The target was an oxidoreductase-like domain-containing protein from Betaproteobacteria, possibly one domain of it: MDGATAQAMFAVLQQRAAALGITLRNPPPEPTTCCGRGCNGCVWEGFLSAAEYWRQEALLQLQD

The starting binder was this antibody Fv: VH: QVQLVQSGAEVKKPGSSVKVSCKASGYNFVFSLLHWVRQAPGQGLEWMGVIEPIFDEPDYNQRFKGRVTITADESTSTAYMELSSLRSEDTAVYYCARAKLKDLSLDYWGQGTLVTVSS VL: DIVMTQTPLSLSVTPGQPASISCRSSRSFVDFFGNAYFHWYLQKPGQSPQLLIYKTSNRSIGVPDRFSGSGSGTDFTLKISRVEAEDVGVYYCSQGSWRLHTFGQGTKLEIK

Predicted starting complex, target first:
């Protein structure tokens, strides 16, 4: 999953939740900076993990 | 009430394909996980794969290596499992089952679909 | 790959006596929050499997309190305090995640 795919996923679930009158917490913000050790791995791994957690939490709220 | 109603029994020849349907009702099909599990005669349960219907996103047991395709149709609340290149050892009862997202247990099961593969 | 190993594979029990089934997973299956997703199913003769115990120790709706589950880490146990004739069938342990599910081989329970 990349950043564009994560943003599309957030939008889909937010739109579905709104149609049902369910409020989801805000999705994790996309990174705008790099960590001091290397930019391409550590900050984006954290974001994508948080995005997956948010996705599962959103689905749990929407299931019923 | 949650229900999972599967398509009827099938008899197939080796080398052909079968597609089993599982129609869901009584819950939010699109926001759930749906699993496929099979059971050969006299054998135990074997997990085949899972689908996330909202994104039509499956995951598969590696033992089936590209022979299984799992899909979902939100408009009809129906999941499908297609098994290709059938062999006699694919003779089994095929079940669909809903996962309860809070604990990932398979709390509702379909009635099962017998697929018989014989020459 | 996770392998679930049940013992015994077959059990013949006099009605009213206790029964115990063990299940061991090859790998711990605890999520980031410490929750174990370990379950037990019963398949009665001629029926689909049905959920018996979820998350190690919680009885599914309608399951009598003579059934209990316990365990931690990789070792899990199902106990029946007093076996009844209606308890015959095959018992499966399982371990599930969001994208993967694995079953033990099954334990056949018969009445002696």
């Amino acid at each position: 999953m990349d950043g564009a795919t994560a943003q599309a996923m957030f939008a889909v679930l937010q739109q579905r939740a709104a149609a049902l009158g369910i409020t989801l917490r805000n999705p994790p913000p996309e990174p705008t900076t790099c960590c001091g050790r290397g930019c391409n791995g550590c900050v984006w791994e954290g974001f994508l993990s948080a995005a997956e957690y948010w996705r599962q939490e959103a689905l749990l709220q929407l299931q019923d | 009430q949650v229900q999972l109603v599967q398509s009827g029994a099938e008899v197939k020849k080796p080398g052909s394909s079968v597609k089993v349907s599982c129609k869901a009702s009584g819950y939010n099909f699109v926001f759930s996980l749906l699993h496929w599990v099979r059971q050969a005669p006299g054998q135990g349960l074997e997990w085949m794969g899972v689908i996330e219907p909202i994104f039509d996103e499956p995951d598969y047991n590696q033992r089936f290596k590209g022979r299984v395709t799992i899909t979902a149709d939100e408009s009809t609340s129906t999941a499908y499992m297609e098994l290709s290149s059938l062999r006699s050892e694919d003779t089994a009862v095929y079940y669909c089952a809903r996962a309860k997202l809070k604990d990932l247990s398979l709390d509702y099961w379909g009635q099962g679909t017998l697929v018989t593969v014989s020459s | 790959d996770i392998v679930m190993t049940q013992t015994p594979l077959s059990l013949s029990v006099t009605p009213g006596q206790p029964a115990s089934i063990s299940c061991r997973s090859s790998r711990s299956f605890v999520d980031f929050f410490g929750n174990a997703y370990f379950h037990w199913y019963l398949q009665k003769p001629g029926q689909s499997p049905q959920l018996l115990i979820y998350k190690t120790s919680n009885r599914s709706i309608g399951v009598p309190d003579r059934f209990s589950g316990s365990g931690s880490g990789t070792d899990f146990t199902l106990k029946i305090s007093r076996v009844e004739a209606e308890d015959v069938g095959v018992y499966y342990c399982s371990q599930g995640s969001w994208r993967l599910h694995t079953f033990g081989q099954g334990t056949k329970l018969e009445i002696k």

The site was mostly helical, with a largely hydrophobic stretch from M9 to L20 and a mixed one from E52 to the terminal D64. Binder residues, numbered sequentially along each chain, are labelled heavy or light; unlabelled residues are the target's. Every structure, gain, loss and tie here was computed rather than measured.

The first candidate made heavy edits S to N at position 32, E to D at 52 and K to P at 102. The originals hydrogen-bonded to Q63, formed a salt bridge with R55 and grazed L60, respectively. Predicted binding was far weaker, with no reliable pose. The shorter acid may have missed R55, or proline may have distorted the loop.

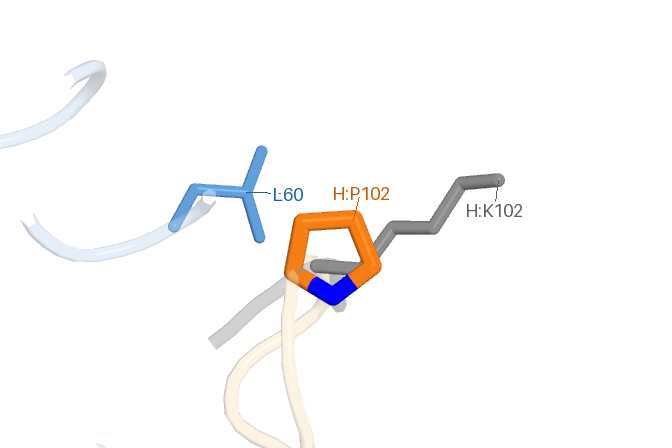
Heavy K102P near L60, overlaid on the earlier pose, with old side chains gray, new ones orange and the target blue throughout the close-ups. These views use one predicted model apiece and draw its polar contacts as dashes; the discussion ignores those that don't recur across predictions.

Next came heavy F to D at position 55, which lay against M9, V12 and L13, and heavy K to N at 100, which brushed Q63. Computed binding went up, making this the current lead. Heavy D55 had no steady contact, but heavy N28 gained a backbone hydrogen bond with Q63, and heavy R98 a salt bridge with D64. Those perhaps outweighed the lost packing and a lost bridge from light R99 to E52.

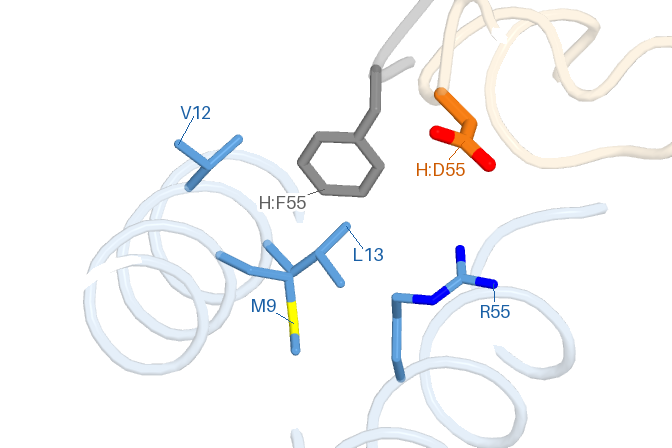
Heavy F55D beside M9, V12, L13 and R55.

The third candidate combined heavy N to L at position 28, heavy K to R at 102 and light F to W at 33. The asparagine hydrogen-bonded to L62 and Q63; the others touched L60 and Y53. It was a much poorer predicted binder and could not be placed confidently. Leucine's side chain cannot hydrogen-bond, which may have mattered.

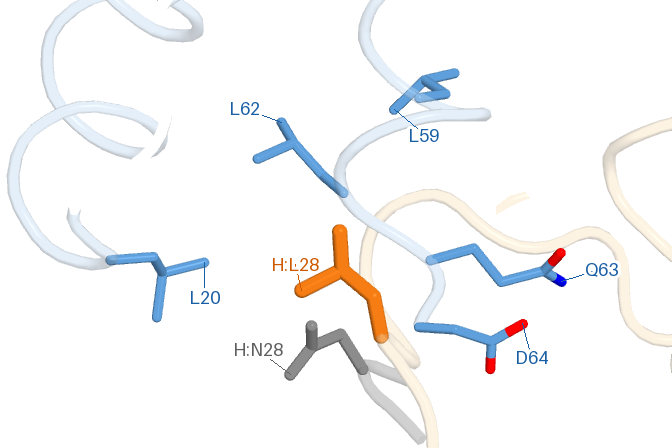
Heavy N28L overlaid near L62, Q63 and D64.

Then came heavy F to I at position 31, heavy L to W at 101 and light W to N at 98. All three originals touched L59, with the phenylalanine also reaching R16 and L62, the leucine L60 and Q63, and the tryptophan Q56. Computed binding fell sharply, leaving no dependable pose. Reshaping everything around L59 probably spoiled the fit.

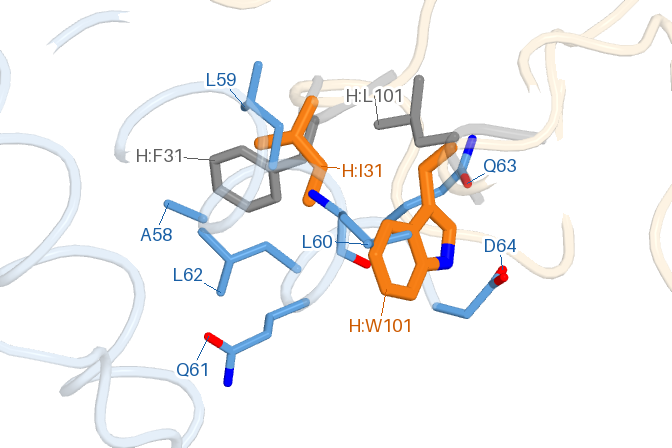
Heavy L101W and F31I overlaid near L59, L60, L62 and Q63.

Another candidate changed two of those L59 neighbours: heavy F to N at position 31 and light W to Y at 98. Predicted binding was much weaker, and the pose uncertain. A small amide likely made a poor substitute for a ring among leucines.

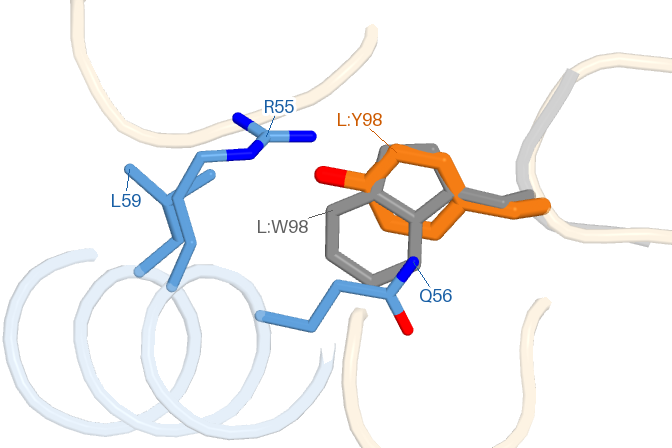
Light W98Y overlaid near R55, Q56 and L59.

Heavy D to N at position 103 and light A to P at 36 changed residues with no steady target contact. Computed binding stayed about level, and the current lead stood. Neither replacement engaged the target, though light F33 lost its contact with Y53.

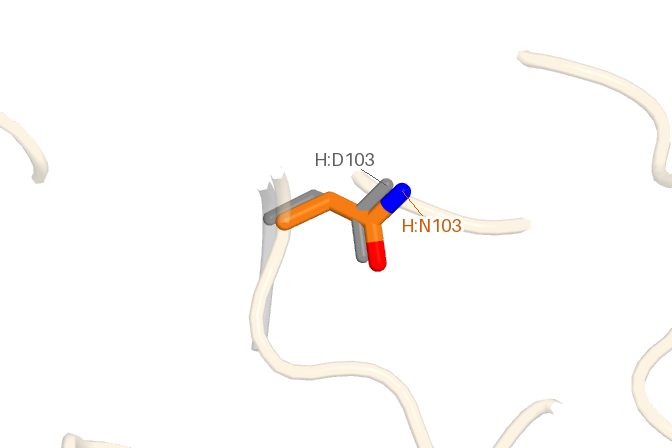
Heavy D103N, with no target residue close enough to draw.

The seventh candidate returned to the residues around L59, with heavy F to L at position 31, heavy L to F at 101 and light W to K at 98. This was a far poorer predicted binder, without a trustworthy pose. Both heavy positions stayed hydrophobic, so shape, or the new charge, may have been responsible.

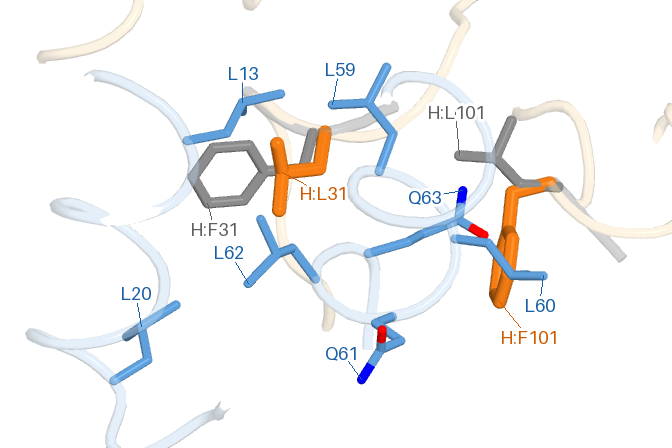
Heavy F31L and L101F overlaid near L13, L20, L59 and L60.

Next were heavy D to F at position 55, L to M at 101 and K to R at 102. The aspartate had no steady partner, the leucine met L59, L60 and Q63, and the lysine touched L60. Predicted binding was stronger, and this became the current lead. The restored ring covered M9, V12, L13 and R55, while heavy M101 and R102 kept their predecessors' contacts and added backbone hydrogen bonds to Q56. Heavy E57 also formed a salt bridge with R55. Flexible methionine may have let the loop settle closer, though credit cannot be divided.

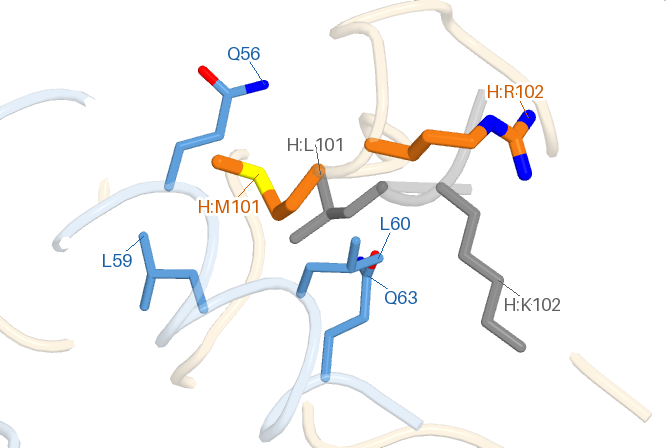
Heavy L101M and K102R with Q56, L59, L60 and Q63.

The ninth candidate carried heavy F to Y at position 31, heavy F to L at 55 and light F to L at 33. The first ring now nestled among L13, R16, L20, L59, L62 and Q63, the second covered the M9 patch, and the third touched Y53. Computed binding dropped steeply, and no convincing pose emerged. Disturbing three packing sites together was plausibly too much.

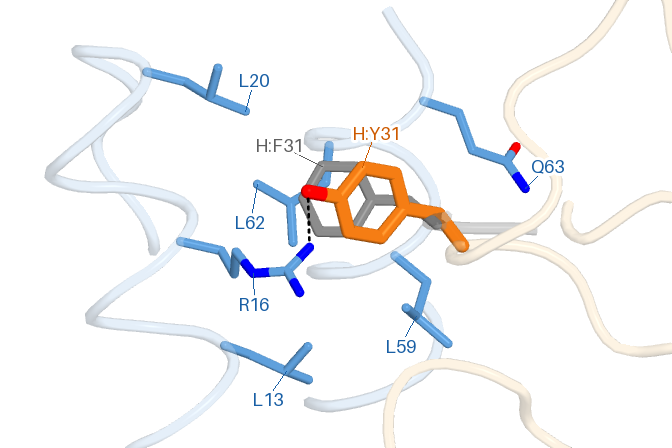
Heavy F31Y with L13, R16, L20, L59 and L62.

Heavy F to L at position 55, on the M9 patch, was then paired with heavy R to L at 102, which met Q56 and L60. Predicted binding was weaker. Heavy L102 preserved both contacts, whereas heavy L55 merely skimmed R55. Lost hydrophobic cover was a possible cause, although an earlier lead had managed without it.

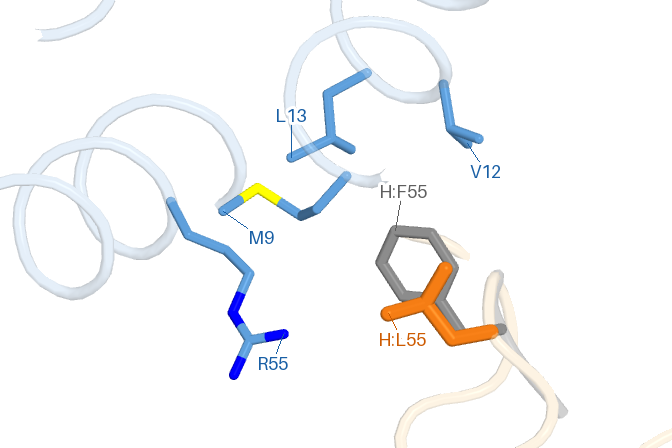
Heavy F55L beside M9, V12, L13 and R55.

Then came heavy F to Y at position 31, in its leucine-rich pocket; heavy S to R at 32, bonded to Q63; and light F to I at 32, against S49. Computed binding went down a long way. The arginine reached D64 and the isoleucine Y53, but the tyrosine lost L13 and Q63, and heavy N28 lost its hold on L62 and Q63. The bulkier heavy residues may have displaced their loop.

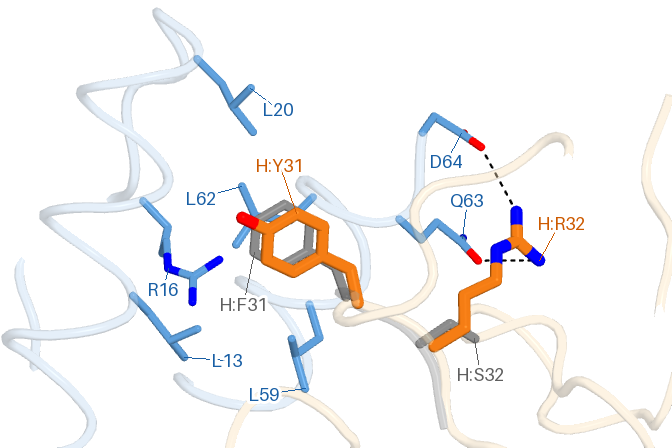
Heavy F31Y and S32R with L13, L62, Q63 and D64.

The twelfth candidate made heavy Y to E at position 27, which grazed Q63 and D64, and heavy N to T at 28, which bonded to L62 and Q63. Predicted binding was far weaker, with the placement unresolved. Glutamate may have repelled D64, and threonine may have failed to reproduce asparagine's bonding.

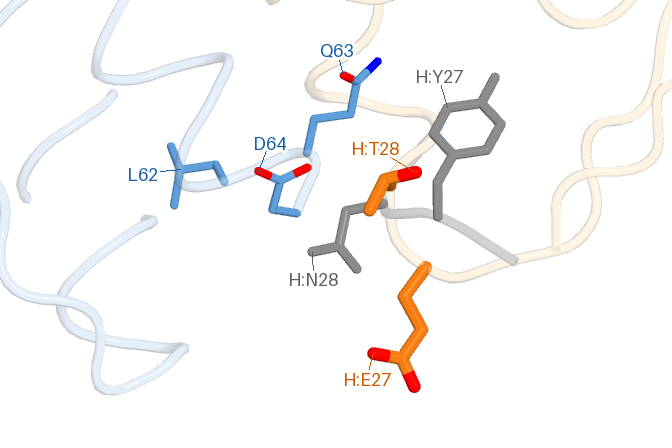
Heavy N28T and Y27E overlaid near L62, Q63 and D64.

Three light edits followed: Y to S at position 37, W to F at 98 and H to D at 101. The tyrosine brushed Q56, the tryptophan lay on R55, Q56 and L59, and the histidine had no steady contact. The result was a better predicted binder and became the current lead. Light F98 kept the same partners, while light S37 and D101 had none. Light D31 gained a hydrogen bond to Q56 as heavy R102 lost one. Smaller side chains perhaps let the light loops approach Q56.

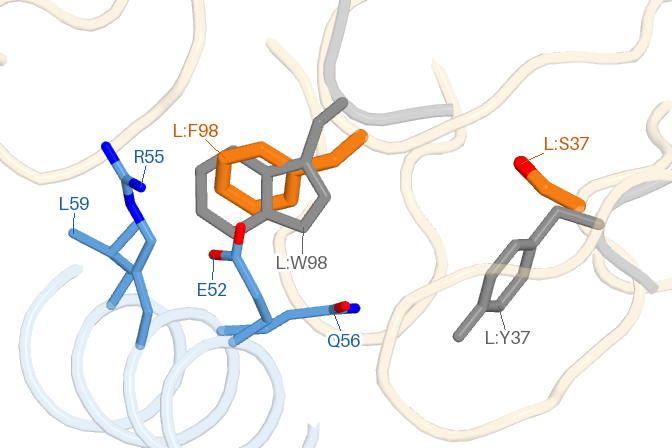
Light W98F and Y37S with E52, R55, Q56 and L59.

Next came heavy M to L at position 101 and light F to L at 32. Both originals made backbone hydrogen bonds to Q56; the methionine also bonded to Q63, and the ring touched E52. Computed binding went down substantially. The leucines still packed, but those bonds vanished, as did the ones from heavy N28 and S32 to Q63. Packing alone apparently could not compensate.

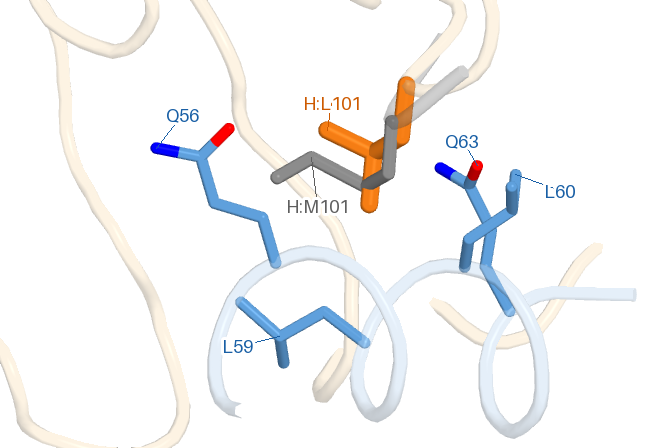
Heavy M101L with Q56, L59, L60 and Q63.

Another candidate combined heavy R to T at position 102, on L60; light F to N at 33, now spanning Y53, Q56, E57 and L60; and light R to L at 99, near the like-charged R55. It was a much poorer predicted binder, with no secure pose. Losing the broad ring contact may have outweighed any relief from repulsion.

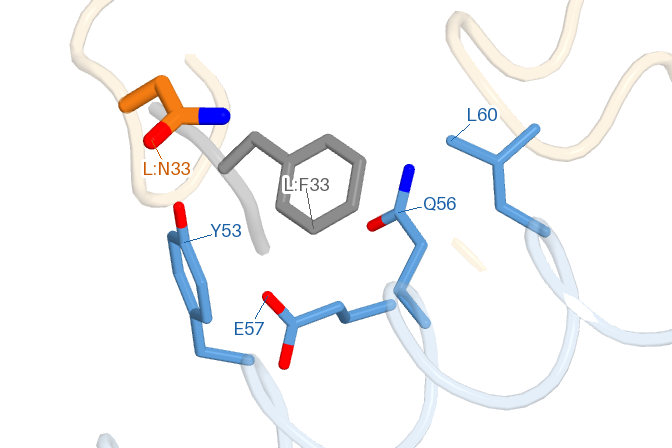
Light F33N overlaid near Y53, Q56, E57 and L60.

Heavy D to G at position 56, which had no steady contact, came with light F to Y at 32, which met E52 and Q56. Predicted binding was essentially unchanged, so the current lead stayed. Tyrosine kept the packing and backbone bond, suggesting room for a hydroxyl.

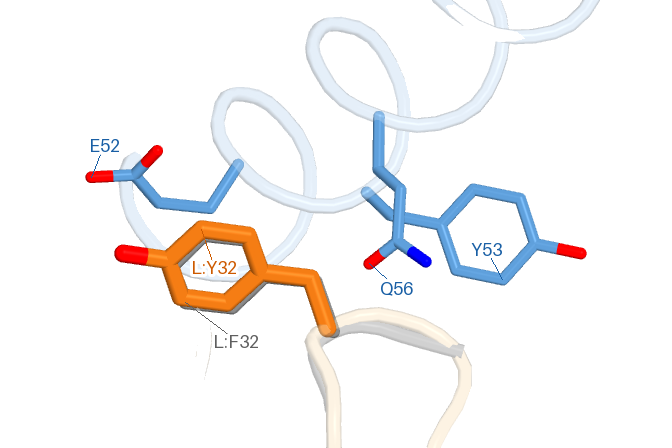
Light F32Y with E52, Y53 and Q56.

The best design overall was the thirteenth candidate: VH: QVQLVQSGAEVKKPGSSVKVSCKASGYNFVFSLLHWVRQAPGQGLEWMGVIEPIFDEPDYNQRFKGRVTITADESTSTAYMELSSLRSEDTAVYYCARANMRDLSLDYWGQGTLVTVSS VL: DIVMTQTPLSLSVTPGQPASISCRSSRSFVDFFGNASFHWYLQKPGQSPQLLIYKTSNRSIGVPDRFSGSGSGTDFTLKISRVEAEDVGVYYCSQGSFRLDTFGQGTKLEIK

It carried heavy K100N, L101M and K102R, and light Y37S, W98F and H101D, with heavy F55 restored. It was a far better predicted binder than the start, with moderate confidence in its interface.

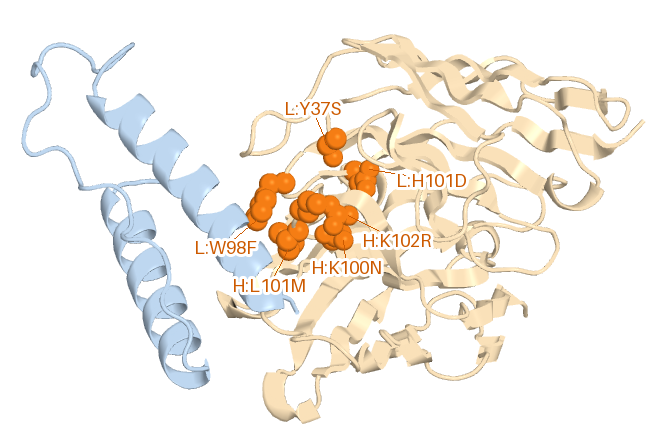
The final complex, target pale blue and binder pale orange, with side chains differing from the start as orange spheres.

Because edits always came in groups, preferences at single positions remained inferences. The predictions favored hydrophobic cover around L59 and L60, from phenylalanine at heavy 31, light 33 and light 98 and methionine at heavy 101. They also favored an aromatic ring at light 32 and, less firmly, phenylalanine at heavy 55 over M9 and V12.

Around that core, they favored hydrogen bonds to L62 and Q63 from heavy N28 and a small heavy S32, and to Q56 from light D31 and nearby backbone. Opposite charges completed the interface: heavy E52 and E57 for R55, heavy E74 for R16, and heavy R98 for D64. The edits to avoid were those replacing heavy F31, heavy N28 or light F33, or trading the hydrogen bonds around Q56 and Q63 for packing alone.